The target is a VOC family protein from Actinomycetota.

Target sequence: MLKQLTHVNVWVHDQDEALAFYTEKLGMELRDDVTVPEMGNFRWLTVGIPGNDDVALTLMTIPGAPMFEEETQEQLKSLLAKGVLGGLFFTTDDCQGTYEELKARGVEFAQEPTQQPYGLDAGFRDSSGNHIRMMQTQDAPAA

Starting minibinder: SNRDVALFLHLAERLIVEAETMSAEEVVEKVSSVADTFKDNPTIYRGLLALGELLKEEKEKREEQ

Structure prediction before any mutation:
Amino acid sequence: MLKQLTHVNVWVHDQDEALAFYTEKLGMELRDDVTVPEMGNFRWLTVGIPGNDDVALTLMTIPGAPMFEEETQEQLKSLLAKGVLGGLFFTTDDCQGTYEELKARGVEFAQEPTQQPYGLDAGFRDSSGNHIRMMQTQDAPAA
Amino acid sequence: SNRDVALFLHLAERLIVEAETMSAEEVVEKVSSVADTFKDNPTIYRGLLALGELLKEEKEKREEQ
């Protein structure tokens, strides 16, 4: 049986901008930052939540040939720019407080945290336009 | 560690794809060059050297067919 999900990939336009967003604005920690010159300066860049070593995000640019043909790479870059590639869901113990802190750091929110049946949530975009949601869960009422 | 294994597997995947258009000699040179970046990481270094030998052998067998 599968034991653990260790890495989740996030396509980004620019790895330096993404690193700054995920560490400086979201408060994640840098884990690996390794560049391999012999592979066209391929950069293995990972971040994670402080105190939670179970999962890391790989912050990766969309590669070209031979990994993706030029047309496929350009299609993926176009879809990334439209904000329709994937999304990340995080939990927080304090959605309103986190919202205020992230907003003060320059994260743009379309609206304040909104009450849902499962708790408070709010959504924003990363530096590449990927959707991110955070939620503060609450005890579900008896059905 | 899981971080070292994850990096190795990703490098291996990329190198396997790149190697499809290389000669056996080019593969060994390429993989050895990449491995040199990781001399201080035995998990990655030894894994890459083993990969290089495996890919070399596979290409030589194809050429014999």
């Amino acid at each position: 049986m599968l034991k653990q999900l260790t890495h989740v990939n996030v396509w980004v336009h620019d790895q330096d901008e993404a690193l700054a967003f995920y560490t400086e604005k979201l408060g994640m920690e840098l884990r690996d930052d390794v560049t391999v010159p012999e592979m066209g300066n391929f950069r293995w860049l990972t971040v994670g939540i402080p105190g939670n070593d179970d999962v890391a995000l790989t912050l990766m640019t969309i590669p070209g040939a031979p990994m993706f043909e030029e047309e496929t790479q350009e299609q993926l870059k176009s879809l990334l720019a439209k904000g329709v590639l994937g999304g990340l869901f995080f939990t927080t113990d304090d959605c309103q407080g986190t919202y205020e802190e992230l907003k003060a750091r320059g994260v743009e929110f379309a609206q304040e945290p909104t009450q849902q049946p499962y708790g408070l949530d709010a959504g924003f975009r990363d530096s590449s336009g990927n959707h991110i949601r955070m939620m503060q869960t609450q005890d579900a009422p008896a059905a | 560690s899981n971080r070292d294994v994850a990096l190795f597997l990703h490098l291996a995947e990329r190198l396997i794809v790149e190697a499809e258009t290389m000669s056996a000699e080019e593969v060994v040179e390429k993989v050895s060059s990449v491995a040199d970046t990781f001399k201080d990481n035995p998990t990655i270094y030894r894994g890459l050297l083993a990969l290089g030998e495996l890919l070399k052998e596979e290409k030589e067998k194809r050429e014999e067919q």

Every structure and change in binding described here is a computer model's prediction, not an experimental observation.

Q: In the binder's first helix, A6 rests on target H7 and W44, and E18 on target P66. In its second, T37 hydrogen-bonds to target E38. What happens with the swaps A6L, E18K and T37Y?

A: The modelled interface deteriorates sharply. L6 loses target W44, while K18 adds M67. Y37 trades the E38 bond for one to the target's T35 backbone and lies along T35, V36 and P37. Leucine may fit poorly in alanine's small space, though any of the three could be responsible.

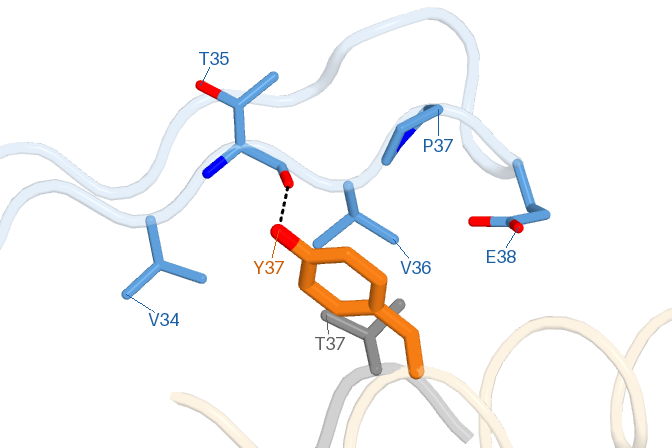
T37Y beside target V34 through E38, with the old side chain gray, the new one orange and target residues blue. Only one of the repeated predictions is pictured each time, with dashes for its possible hydrogen bonds; the text goes by what most predictions agree on, which may be fewer bonds.

Q: Binder H10 lies against target F42, W44 and M60, binder V34 against V36 and M39, and T37 bonds to E38. How do H10Y, V34Y and T37S fare?

A: Again the modelled interface deteriorates badly. Y10 and S37 keep the old partners, and Y34 shifts from target V36 to E38. Binder L11 and R14 lose target F42, and L15 loses M39, suggesting that the bulky tyrosines displace the first helix.

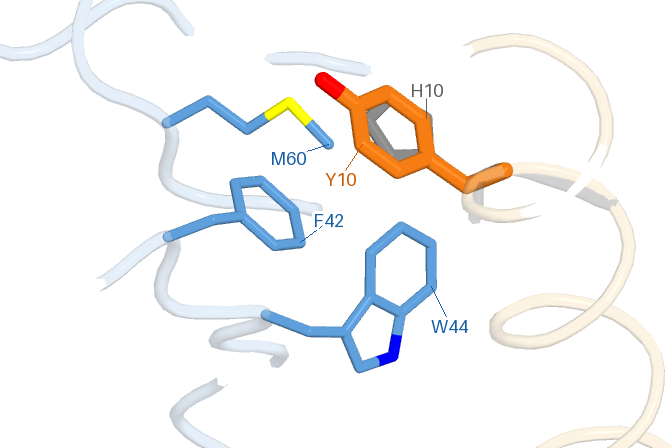
H10Y with target F42, W44 and M60.

Q: Binder R3 forms a salt bridge with target D32 and a hydrogen bond to the R31 backbone. E18 touches target P66, and F38 covers target V34 and V36. What about R3I, E18F and F38L?

A: This round brings a steep deterioration in the modelled interface. F18 spreads over target M39, P66 and M67, but I3 only grazes D32, and L38 only grazes V34. Losing polar bonds and aromatic packing together probably outweighs any gain.

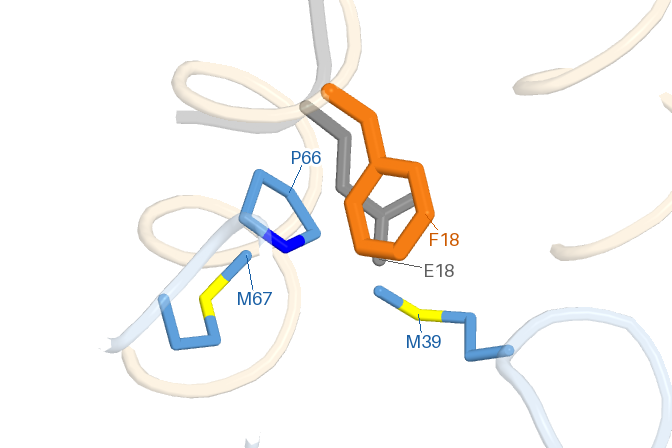
E18F with target M39, P66 and M67.

Q: Binder L7 sits on the target's strand residues V34 and W44, H10 on F42, W44 and M60, and T37 bonds to loop residue E38. What do L7F, H10T and T37R do?

A: The modelled interface improves, and this design becomes the current lead. F7 adds target V36, and the smaller T10 keeps F42 and W44 while releasing M60. R37 rests on target P37 and forms a salt bridge with E38. Fuller hydrophobic coverage and paired charges are both plausible reasons, but their shares cannot be separated.

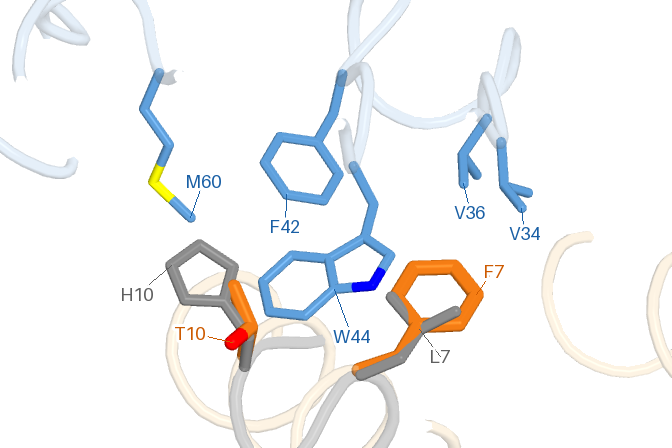
H10T and L7F with target V34, V36, F42, W44 and M60.

Q: Binder E13, in the first helix, just brushes target M67, while R37 holds its new salt bridge. Where do E13Q and R37M take us?

A: The modelled interface holds steady, so the current lead stays. Q13 has no lasting contact, and M37 lies on target V36 and P37. Binder S33 picks up a hydrogen bond to E38, perhaps compensating for the lost bridge.

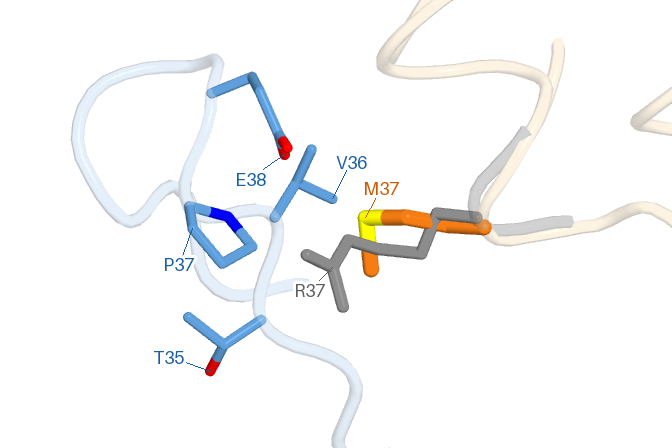
R37M with target T35, V36, P37 and E38.

Q: Binder R3 engages target R31 and D32, F7 covers V34, V36 and W44, and S33 grazes E38. What follows from R3K, F7Y and S33A?

A: The modelled interface deteriorates severely. K3 keeps the positive charge but neither of arginine's bonds, and A33 still only grazes target E38. Y7 loses target V36, and binder F38 loses V34. Tyrosine's hydroxyl may be unwelcome on this greasy patch, though it is not tested alone.

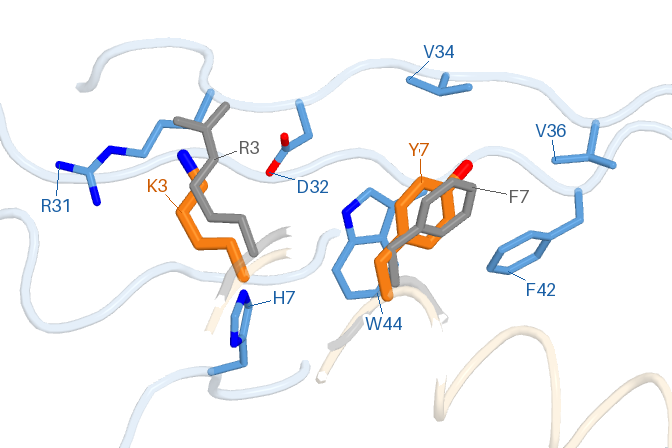
F7Y and R3K with target H7, R31, D32, V34, V36, F42 and W44.

Q: Binder L15 and V34, on neighbouring helices, both contact target M39, and E13 brushes M67. How does the design respond to E13D, L15N and V34R?

A: Its modelled interface deteriorates. R34 still reaches target M39, but N15 hardly does, and D13 has no stable partner. Binder F38 also slips off target V34 and V36. Polar groups are probably poor company for the hydrophobic methionine.

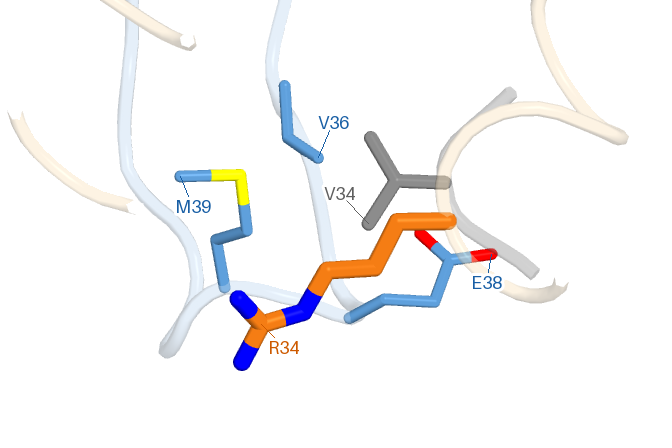
V34R with target V36, E38 and M39.

Q: Binder R3 and R37 form salt bridges with target D32 and E38, and E13 skims M67. What comes of R3Y, E13Q and R37N?

A: The result is a deterioration in the modelled interface. Y3 simply leans on target D32, N37 hydrogen-bonds to E38, and Q13 makes no steady contact. Giving up both bridges may cost something, depending on what replaces them.

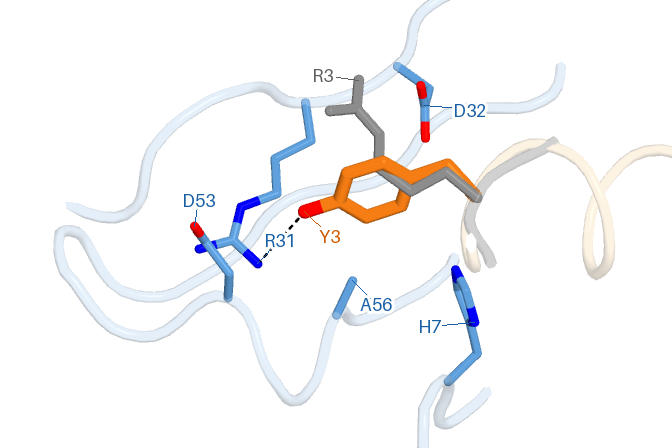
R3Y with target H7, R31, D32, D53 and A56.

Q: At the start of the first helix, binder N2 lightly touches target T6 and H7, and A6 sits against H7 and W44. What is the effect of N2P and A6L?

A: The modelled interface deteriorates. P2 has no lasting contact, and L6 keeps alanine's partners, while binder F7 loses target V36. Both designs with leucine at 6 fall behind, hinting that space there is tight.

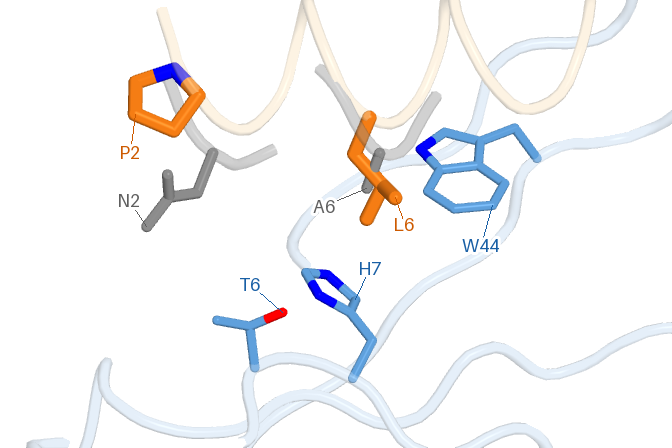
A6L and N2P with target T6, H7 and W44.

Q: Binder R14 stretches across target M39, F42 and M67, with E13 brushing M67 and E18 on P66. What if we make E13F, R14E and E18Y?

A: A large deterioration in the modelled interface follows. Y18 reaches target M39, P66 and M67, but F13 finds no steady partner. Both E14 and binder L11 lose M39. Glutamate is shorter than arginine and opposite in charge, so it may fit badly between these target loops.

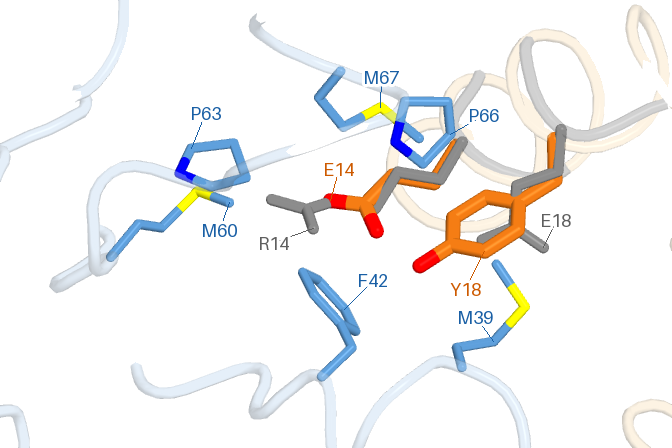
R14E and E18Y with target M39, F42, M60, P63, P66 and M67.

Q: Along the first helix, binder F7 covers target V34, V36 and W44, L11 touches M39 and F42, and L15 touches M39. What do F7W, L11D and L15V bring?

A: The modelled interface deteriorates drastically, and the binder cannot be placed reliably, leaving its contacts unknown. A likely cause is aspartate's charge in the middle of a hydrophobic face, although tryptophan's bulk could contribute.

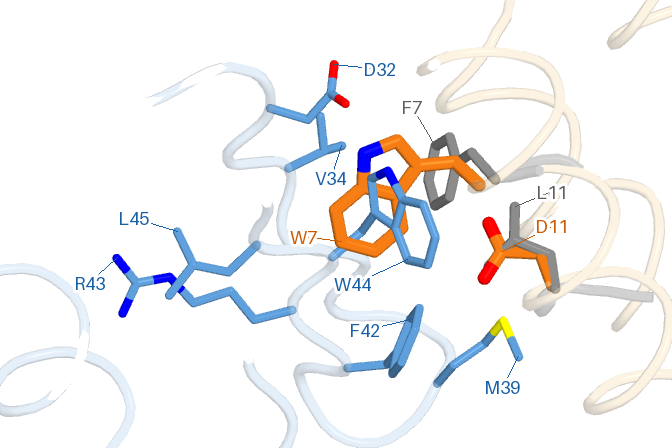
F7W and L11D, laid onto the earlier design's pose, with target D32, V34, M39 and F42 through L45.

Q: Binder F7 and F38 share target V34 and V36, F7 also touches W44, and S33 grazes E38. How do F7L, S33R and F38I turn out?

A: Here the modelled interface deteriorates. L7 retains only target W44, I38 scarcely reaches V34, and R33 forms no bridge with E38. Removing both rings leaves the target's valines largely uncovered, which probably explains the loss.

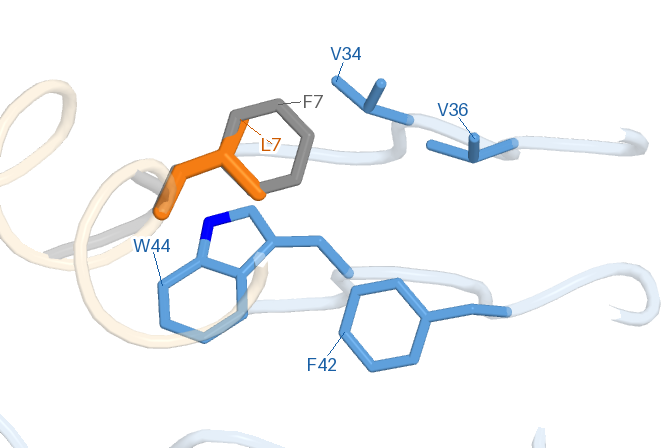
F7L with target V34, V36, F42 and W44.

Q: With binder F7 on target V34, V36 and W44, and L15 on M39, what happens after F7M and L15G?

A: The modelled interface deteriorates. M7 trades target V36 for D32. G15 hardly touches M39, and binder L11 and R14 lose it too, while K30 and S33 gain contact with E38. Glycine has no side chain and tends to loosen helices, so it may undo the packing around M39.

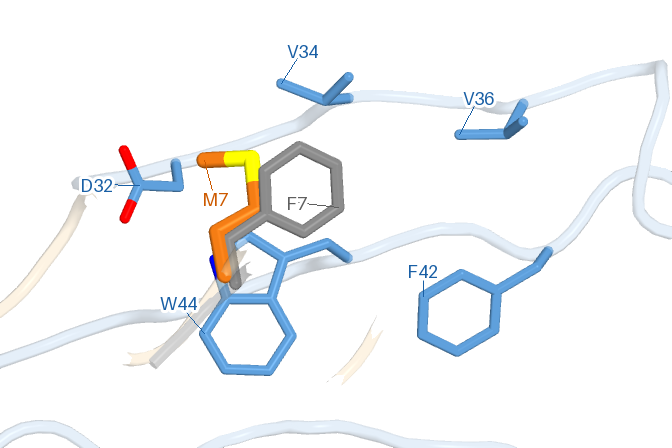
F7M with target D32, V34, V36, F42 and W44.

Q: Binder K30, in the second helix, hydrogen-bonds to the backbone of target E38, and F7 spans V34, V36 and W44. What about F7L with K30H?

A: There is no appreciable change in the modelled interface, and the current lead stands. L7 keeps only target W44, H30 skims E38 and M39, and binder R37 gains V36. Since leucine is tolerated here, the earlier loss with F7L probably involved F38I or S33R.

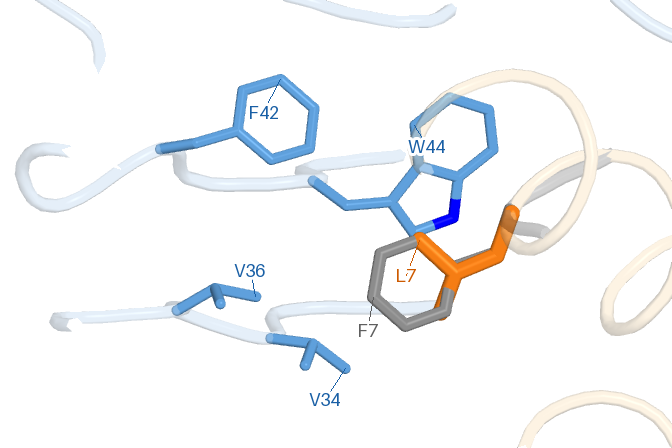
F7L with target V34, V36, F42 and W44.

Q: Binder R3 engages target R31 and D32, V17 rests on P66 and M67, and R37 on P37 and E38. What do R3M, V17M and R37Q do?

A: The modelled interface stays about level, so these swaps are not kept. M3 lies against target D32, M17 keeps valine's partners, and Q37 bonds to the T35 backbone. Binder F7 gains target F42, E18 gains M39, and R14 trades M39 for P63. Both salt bridges therefore look dispensable, perhaps because other contacts compensate.

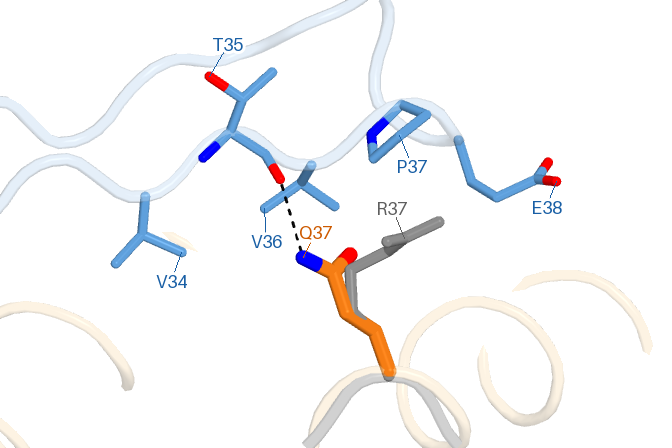
R37Q with target V34 through E38.

Q: Binder A6 sits against target H7 and W44, R14 against M39, F42 and M67, and V34 against M39. How do A6F, R14Q and V34E fare?

A: The modelled interface deteriorates so far that no dependable placement emerges. Crowding at binder position 6, a shorter reach at 14 and a new charge beside target M39 are all possible causes.

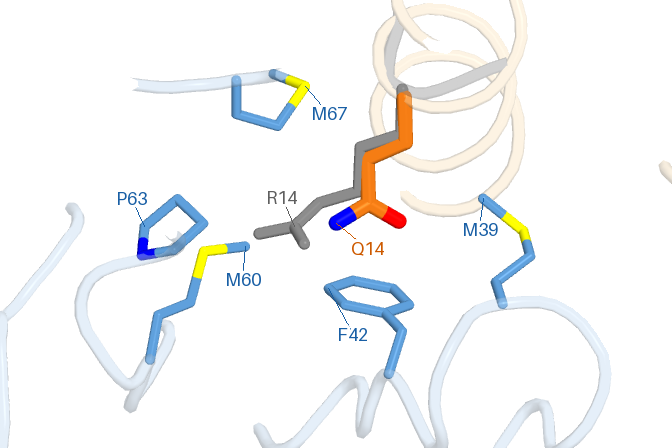
R14Q, laid onto the earlier design's pose, with target M39, F42, M60, P63 and M67.

Q: Binder F7 covers target V34, V36 and W44, R14 spans M39, F42 and M67, and E18 touches P66. What follows from the chemically conservative F7I, R14K and E18D?

A: The modelled interface deteriorates sharply. I7 keeps only target W44, K14 loses M67, and D18 barely reaches P66. Each swap preserves charge or hydrophobicity but covers less surface, suggesting that shape and reach matter.

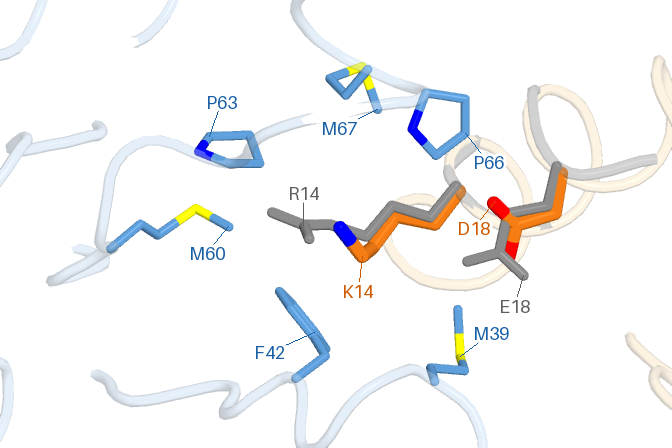
R14K and E18D with target M39, F42, M60, P63, P66 and M67.

Q: Binder E18 rests on target P66, and K30 bonds to the E38 backbone. What is the effect of E18M and K30L?

A: The modelled interface improves, making this the current lead. M18 contacts target M39, P66 and M67. L30 lies against E38, which binder S33 now hydrogen-bonds, although F7 loses target V36. Flexible, uncharged methionine plausibly suits these nonpolar loop residues. Still, F18 and Y18 reach the same partners in designs that fall behind, and K30L may share the credit.

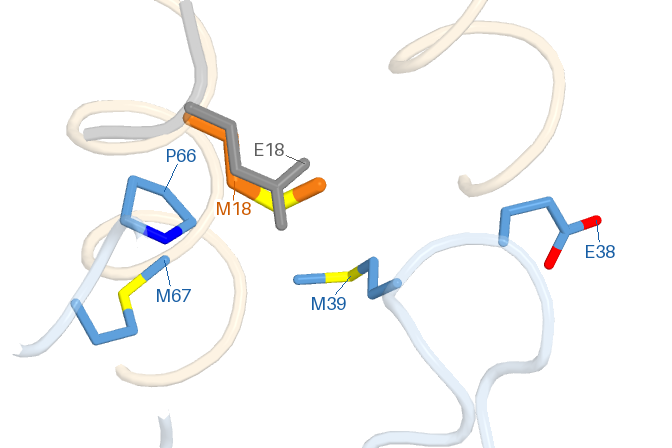
E18M with target E38, M39, P66 and M67.

Q: Binder N2 grazes target H7, while T21 in the first helix and Y45 in the third have no steady target contact. What do N2H, T21S and Y45H bring?

A: The modelled interface is essentially unchanged, and the current lead stays. H2 settles on target T6, while S21 and H45 remain out of contact. These positions probably lie too far out to matter much.

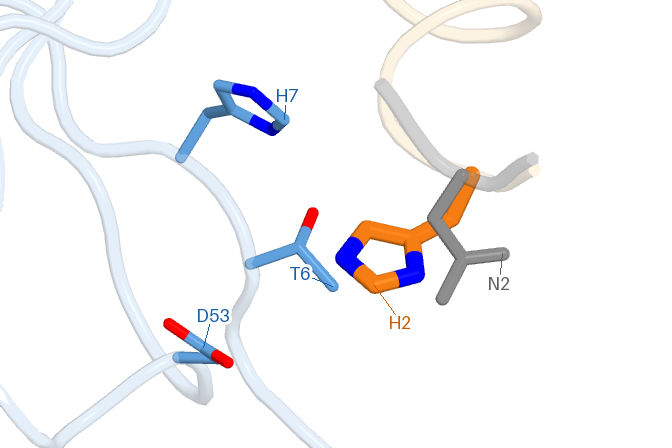
N2H with target T6, H7 and D53.

The best design overall carries L7F, H10T and T37R, followed by E18M and K30L. Its modelled interface improves on the starting one and is predicted with confidence.

Final sequence: SNRDVAFFLTLAERLIVMAETMSAEEVVELVSSVADRFKDNPTIYRGLLALGELLKEEKEKREEQ

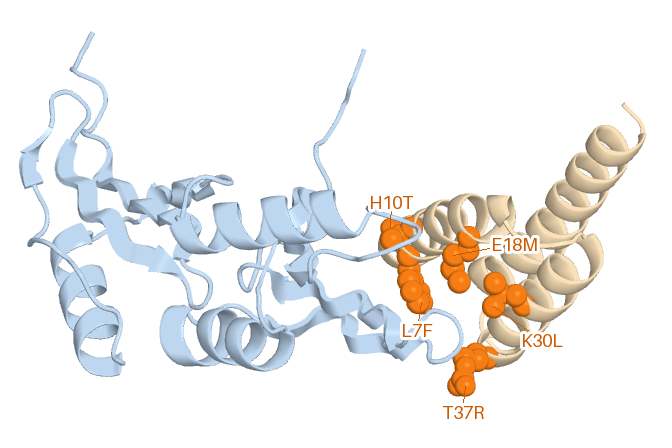
The final complex, with the target pale blue, the binder pale orange and side chains that differ from the start as orange spheres.

So what does this target want? The predictions favor hydrophobic coverage of its strand residues V34, V36, F42 and W44, and its loop residues M39, P66 and M67. On the strands, the binder does best with small A6, compact T10 and the rings of F7 and F38, though leucine can serve at 7. Around the loops, it does best with nonpolar L11, L15, V17, M18 and V34, plus the long side chain of R14.

At the edges, binder R3 pairs with target D32, while L30, S33 and R37 meet E38. Both arginines can be replaced in some combinations, and binder position 13 makes little contact.

Because the swaps come in groups, the cautions are inferences. The predictions disfavor extra bulk at binder positions 6 and 10, polar or charged side chains at 11, 15 and 34, glycine at 15, and smaller replacements for R14 or F38.